# Designing a Helical Binder for Ribosome-Binding Factor A

The target was ribosome-binding factor A from an Acidimicrobiia bacterium, possibly one domain of it, a protein family known for helping the small ribosomal subunit mature. The site posed a mixed chemical problem. Greasy side chains (L40, L62, I111, I114) lay among charged ones, with R23, R32 and R110 positive and E39 and D112 negative. A binder had to cover the first group without leaving the second unanswered.

Every structure and every verdict on binding below was computed from modelled interfaces; none was measured.

Target sequence: MARRRESRPSHYSRSARLGELLREILASELARLDDDRLELASVTGVETSVELSQATVYISALDDEAATVALEALGEHRLHLKQAVARSSAVRKVPDLVFALDPSITAGERIDRILRDLADEAEG

The starting design was a 68-residue helical minibinder. Its helix 2 lay across the greasy centre, helix 1 reached I111 and D112, and helix 4 ran along A27, A31 and E39.

Starting binder sequence: SFLELLRRAGKNPTAVNLVLIEMVAEDASLEDYEELREYVKKNFDKDNPIAKKLLRVVERYIRKKRAQ

The predicted pose of the binder on its target:
């Protein structure tokens, strides 16, 4: 009758959890923006630095030209997006946001990445 | 197929948005867009901001396809 003990989160675990939280906040806020340049853009992942001072926000877009336009638009909205993150009670220190293209080759890979995060939550 | 991707996306609205992006990139059919519209209506709260945007964009592509 032995049960595995729940381990405490490590520093990397806190970084991963912040990334997941930021992805959800930013995806919702991106959807609220009425900006045609962002219409077919999606936040597919967020990686936070070890110090939790910077977050790289990965974006998927229709093609290379759409991606360039979307990244420019995100740069113009950076302060608004930081303010949206700041309003969350679960975020103590708002990281600097850096926007980058999702390196994934296929939509399936991007979908799987998002779904993997959900599967990990269901098991936890 | 897009239906398989939708099944994998489930009720995650960000994942469904990626399916929409893929449909646009692959020049999906009118029927594909109509199926996506009904999927979003069935599976998401109408007040969800990602779902609202999805419906707005899907309706635009449906109109484009009907005009072709």
């Amino acid at each position: 009758m032995a049960r595995r003990r729940e381990s405490r989160p490590s520093h990397y675990s806190r970084s991963a959890r912040l990334g997941e939280l930021l992805r959800e906040i930013l995806a919702s806020e991106l959807a609220r923006l009425d900006d045609d340049r962002l219409e077919l853009a999606s936040v597919t992942g967020v990686e936070t630095s070890v110090e939790l001072s910077q977050a790289t926000v990965y974006i998927s877009a229709l093609d290379d030209e759409a991606a360039t336009v979307a990244l420019e638009a995100l740069g113009e909205h950076r302060l608004h997006l930081k303010q949206a993150v700041a309003r969350s009670s679960a975020v103590r220190k708002v990281p600097d946001l850096v926007f980058a293209l999702d390196p994934s080759i296929t939509a399936g890979e991007r979908i799987d990445r998002i779904l993997r995060d959900l599967a990990d939550e269901a098991e936890g | 197929s897009f239906l398989e991707l939708l099944r994998r996306a489930g009720k995650n609205p960000t994942a469904v948005n990626l399916v929409l992006i893929e449909m646009v990139a692959e020049d999906a059919s009118l029927e594909d867009y109509e199926e996506l519209r009904e999927y979003v209506k069935k599976n998401f709260d109408k007040d969800n901001p990602i779902a609202k945007k999805l419906l707005r964009v899907v309706e635009r592509y449906i109109r484009k396809k009907r005009a072709q």

## L18Y with V24M

Both substitutions fell on helix 2. L18 sat at the centre of the interface, against target S42, T44, R110, I111 and I114, while V24 covered L40 and L62. The L18Y/V24M variant showed much poorer predicted binding, so the starting design remained the current lead. The model gave no reliable placement for either new side chain, so the contacts could not explain the drop. Tyrosine's extra bulk and hydroxyl may have suited the L18 pocket badly, but the pair was not separated.

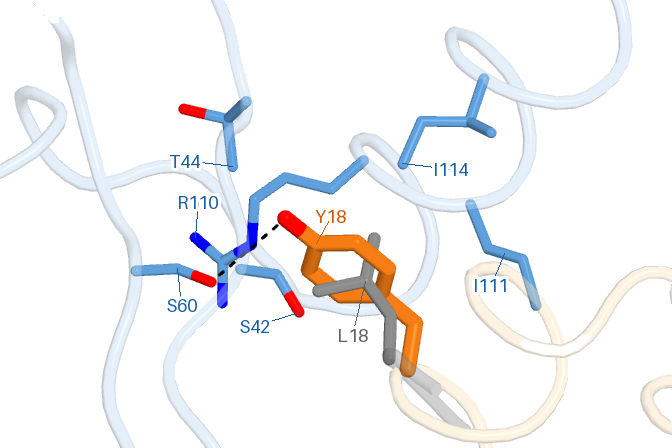
Close-up of L18Y, with the old side chain in gray, the new one in orange and target residues S42, T44, S60, R110, I111 and I114 in blue. These views use one predicted model apiece and draw its polar contacts as dashes; the text counts only contacts that most of the models share.

## P49A with Y61V

These substitutions were on helix 4. P49 rested against target S28 and R32; Y61 made only marginal contact with L40. Incorporating P49A and Y61V was predicted to reduce affinity, and neither was kept. A49 still met R32 but no longer reached S28, and V61 had no lasting contact. Both replacements were smaller, so lost contact surface probably contributed, though the two effects could not be told apart.

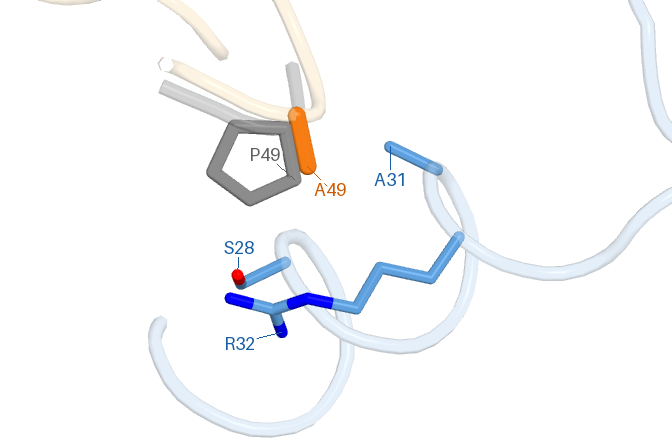
Close-up of P49A beside target residues S28, A31 and R32.

## V24T with Y61R

V24 again began against target L40 and L62, and Y61 at the fringe of L40. This mutant was classified as affinity-reducing by prediction, and the current lead stood. T24 kept both of V24's neighbours, while R61 found no stable partner. Threonine is close to valine in size but carries a hydroxyl, which may have been a poor match for two leucines. The change at position 61 could also have contributed.

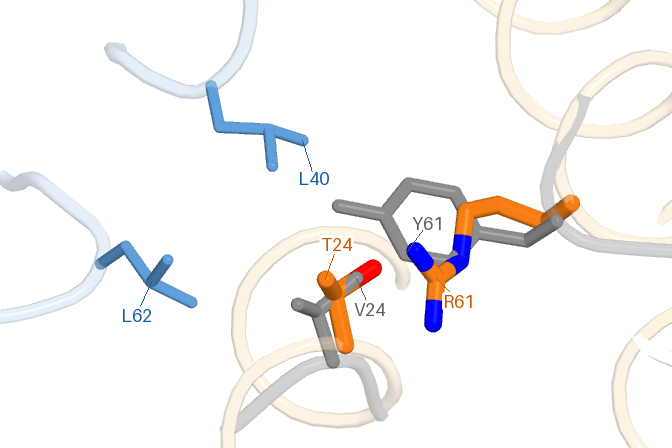
Close-up of the V24T and Y61R mutant near target residues L40 and L62.

## K53L

K53, on helix 4, did several jobs: it lay along target A31 and E39 and hydrogen-bonded to the backbone of L38. Computationally, the binder carrying K53L bound far less favorably than the current lead, and the substitution was dropped. L53 kept only A31, and neighbouring I50 lost its own contact with A31. Leucine has neither a charge to offer acidic E39 nor a group to hydrogen-bond with, which likely accounts for much of the predicted loss.

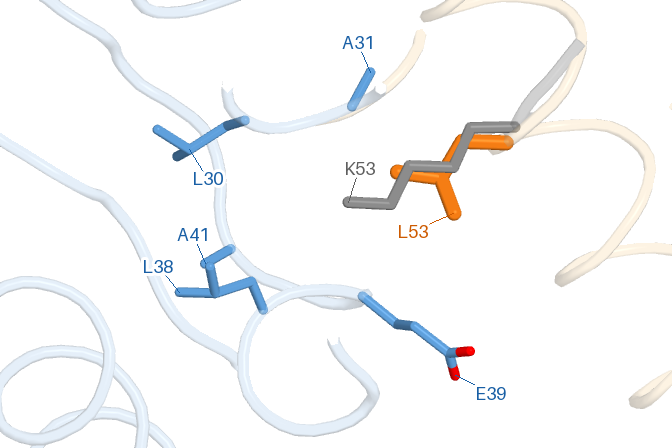
Close-up of K53L among target residues L30, A31, L38, E39 and A41.

## A25K with R60K

A25, on helix 2, just reached target L62. R60, on helix 4, formed a salt bridge with E39. For the A25K/R60K variant, the predicted affinity showed a gain, and both substitutions were carried forward. K25 lay more fully against L62, although its positive charge sat near that of R110, and K60 preserved the salt bridge. Elsewhere, R8 gained contact with G108, including a hydrogen bond to its backbone, while N17 lost its hydrogen bond to the backbone of A41. The longer side chain at 25 may have helped by covering L62, but the pair shared the credit.

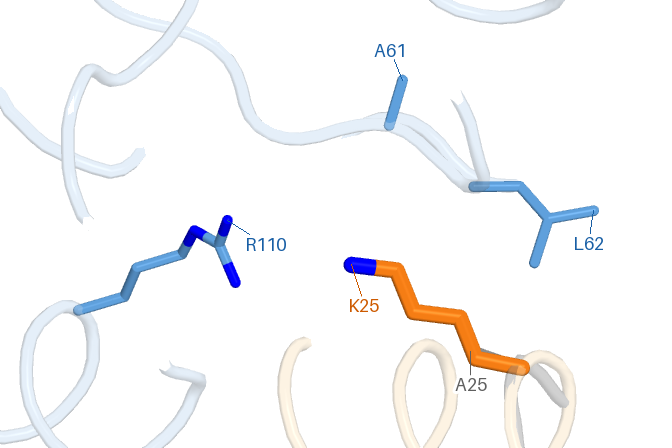
Close-up of A25K near target residues A61, L62 and R110.

## N17F

In the new lead, N17 on helix 2 hydrogen-bonded to target S42. Predicted engagement of the target by the N17F variant intensified, and F17 joined the current lead. The hydrogen bond was gone, but the ring lay against L40 and S42, and K60 also settled more closely on E39. Because this substitution was made alone, the predicted gain belonged to it. Covering L40 with a large nonpolar ring was apparently worth more here than one polar contact.

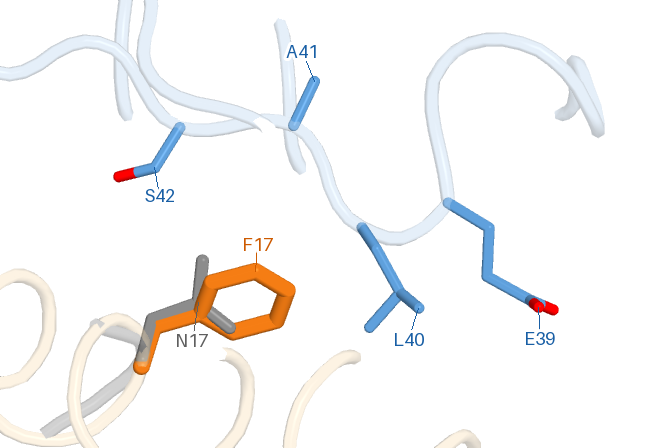
Close-up of N17F beside target residues E39, L40, A41 and S42.

## L5H

L5, on helix 1, rested against target I111. The L5H variant showed essentially unchanged predicted binding, and L5 was retained. H5 still covered I111, though N12 lost its contact with L115. Preserving the I111 contact may have offset the switch to a more polar ring.

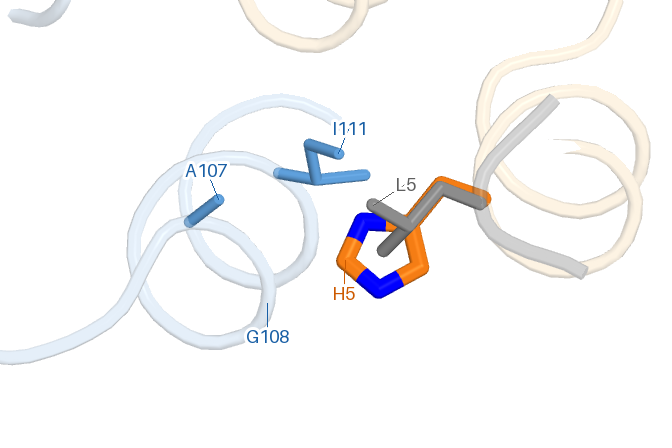
Close-up of L5H near target residues A107, G108 and I111.

## I50V

I50, on helix 4, lay against target A27. Incorporating I50V was not predicted to alter affinity appreciably, and I50 stayed. V50 met A31 instead of A27. Both side chains are branched and nonpolar, and one alanine contact seems to have replaced another.

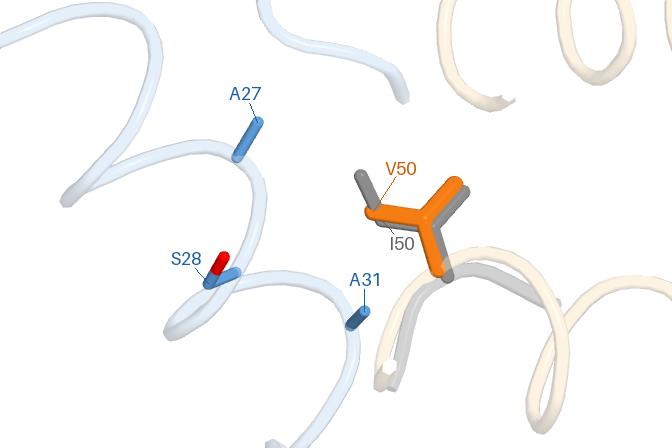
Close-up of I50V beside target residues A27, S28 and A31.

## E35A with I50V

Here I50V returned with a second substitution, at E35 on helix 3, which had no stable contact with the target. The mutant was classified as affinity-neutral by prediction, so the current lead was unchanged. A35 also made no lasting contact, and V50 again moved from A27 to A31. Removing a charge that touched nothing had, unsurprisingly, no visible effect.

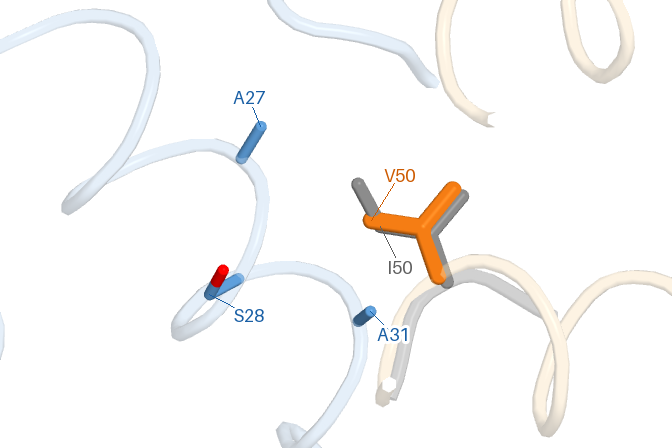
Close-up of I50V in the mutant that also carried E35A, with target residues A27, S28 and A31.

## A15P with I21V

Both positions were on helix 2. A15 lay against target I111, and I21 against L40. Computationally, the binder carrying A15P and I21V bound more favorably than the current lead, and both substitutions were carried forward. P15 covered I114 as well as I111, and V21 covered L62 as well as L40. T14 gained a hydrogen bond to R23, while F17 gave up S42. Broader nonpolar coverage was a plausible reason, but nothing separated the contributions of the two substitutions.

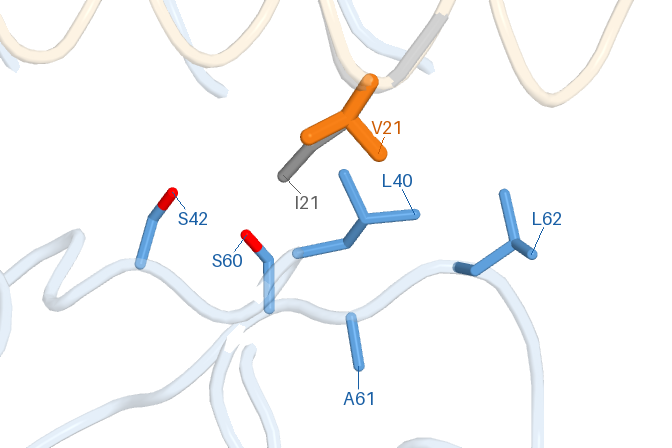
Close-up of I21V among target residues L40, S42, S60, A61 and L62.

## L5I

By this stage L5 made only light contact with target G108 and I111. For the L5I variant, the predicted affinity showed a loss, and L5 was kept. I5 still grazed I111, but the hydrogen bonds from R8 to the G108 backbone and from T14 to R23 disappeared. N12 moved from L115 to L118, and F17 regained S42. The local contact changed so little that the loss more likely reflected these wider shifts.

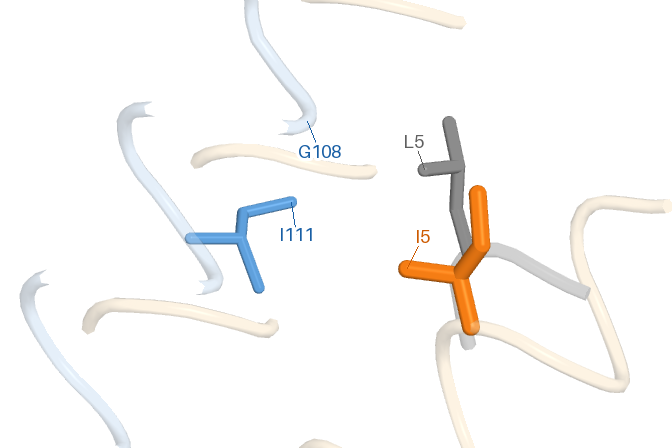
Close-up of L5I near target residues G108 and I111.

## R8N

R8, on helix 1, formed a salt bridge with target D112, lay against G108 and hydrogen-bonded to its backbone. Predicted engagement of the target by the R8N variant waned sharply, and R8 was retained. N8 only grazed L115, and the T14 hydrogen bond to R23 was lost too. Asparagine is shorter and uncharged, so it could not replace the salt bridge to D112.

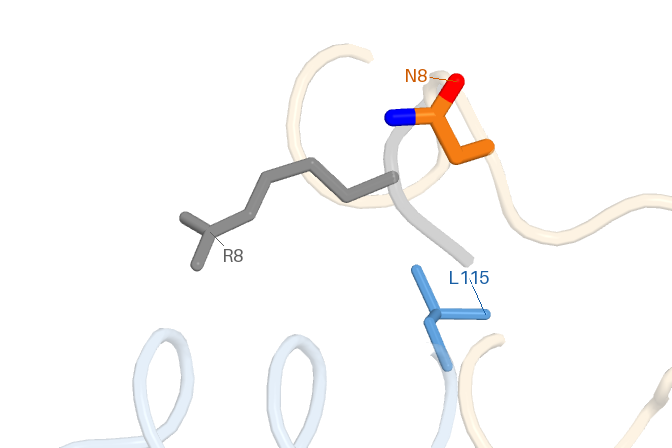
Close-up of R8N near target residue L115, with the old binder laid onto the new pose.

## K60R

K60 lay along target E39 and formed a salt bridge with it. The K60R variant showed roughly unchanged predicted binding, and K60 stayed. R60 kept the salt bridge and R56 added another to E39, while R8 lost its hydrogen bond to the G108 backbone. Either positive side chain could evidently answer E39's negative charge.

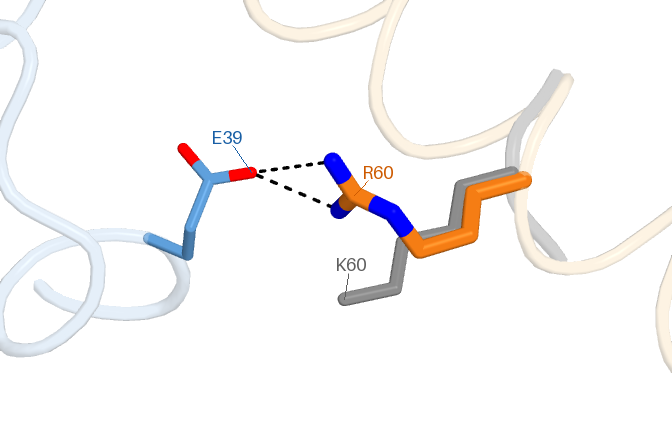
Close-up of K60R beside target residue E39.

## V21F

V21 nestled against target L40 and L62. Incorporating V21F was predicted to reduce affinity severely, and V21 was kept. F21 met L40 and A61 but not L62. F17 and V24 both lost L40, and T14 lost R23. The larger ring probably crowded its neighbours, so the gain from an aromatic at 17 did not transfer to 21.

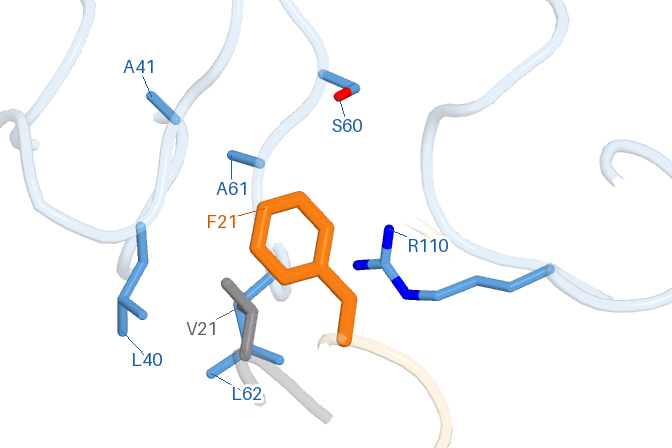
Close-up of V21F among target residues L40, A41, S60, A61, L62 and R110.

## L5F with T14S

L5 made light contact with target G108 and I111, and T14 hydrogen-bonded to R23. The double mutant was classified as affinity-reducing by prediction, and neither substitution was kept. F5 lay more firmly on I111, but S14 rested against I114 and no longer bonded to R23. R8 also lost its hydrogen bond to the G108 backbone. Losing polar contacts may have outweighed the added ring, though the two substitutions were not tested apart.

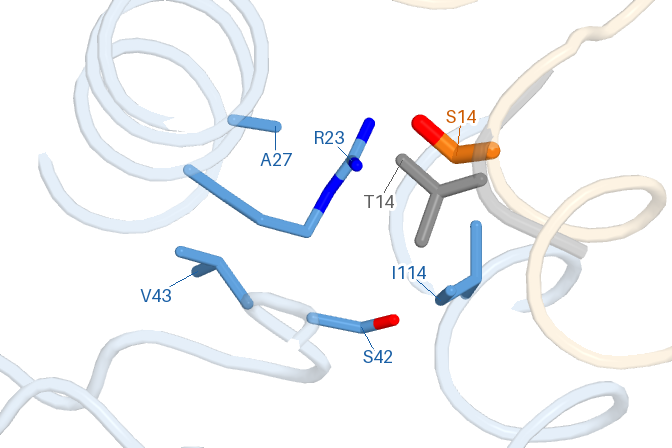
Close-up of T14S among target residues R23, A27, S42, V43 and I114.

## A9M

A9, on helix 1, lightly touched target I111. Computationally, the binder carrying A9M bound less favorably than the current lead, and A9 remained. M9 made fuller contact with I111, yet the hydrogen bonds from R8 to the G108 backbone and from T14 to R23 both vanished. The bulkier side chain may have shifted helix 1 enough to cost more than it gained.

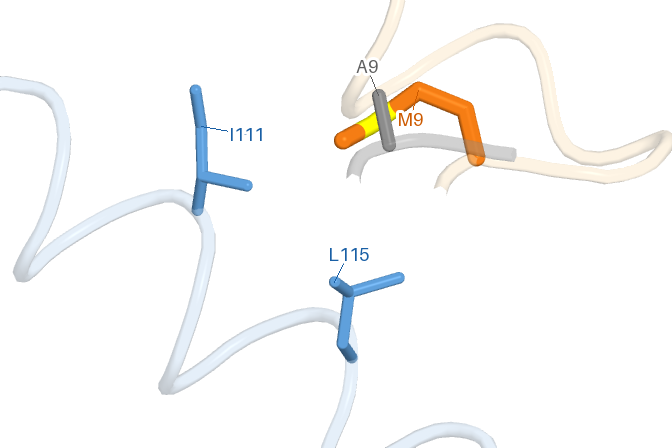
Close-up of A9M near target residues I111 and L115.

## The final design

The best design overall was therefore the lead set by A15P and I21V, which also carried N17F, A25K and R60K. It was predicted to bind far better than the starting design.

Final binder sequence: SFLELLRRAGKNPTPVFLVLVEMVKEDASLEDYEELREYVKKNFDKDNPIAKKLLRVVEKYIRKKRAQ

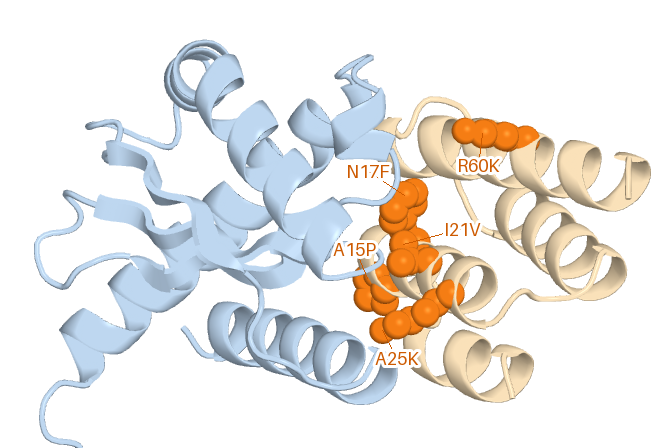
The whole final complex, with the target in pale blue, the binder in pale orange and the side chains that differ from the start as orange spheres.

## What this target wants from a binder

The predictions favor a nonpolar helix 2 across L40, L62, I111 and I114, with each side chain sized to its place. Position 17 favored phenylalanine, while 21 favored valine and tolerated phenylalanine very poorly. Leucine at 18 and valine at 24 are the safer choices, although their replacements were only tested in pairs. Proline at 15 and lysine at 25 came with gains, again in pairs.

Around that greasy centre, charge needs an answer. The predictions favor arginine at 8 for D112 and the G108 backbone, lysine at 53 for E39 and the L38 backbone, and either lysine or arginine at 60 for E39. On helix 4, position 50 accepted isoleucine or valine, and proline at 49 looks worth keeping.

The main thing to avoid is judging a substitution by its own contacts alone. A9M touched I111 more fully and was still predicted to be worse. Once T14 had gained its hydrogen bond to R23, every variant that lost it was predicted to bind less well. That is a correlation, not proof of cause, but it suggests checking the neighbours before adding bulk on helix 1.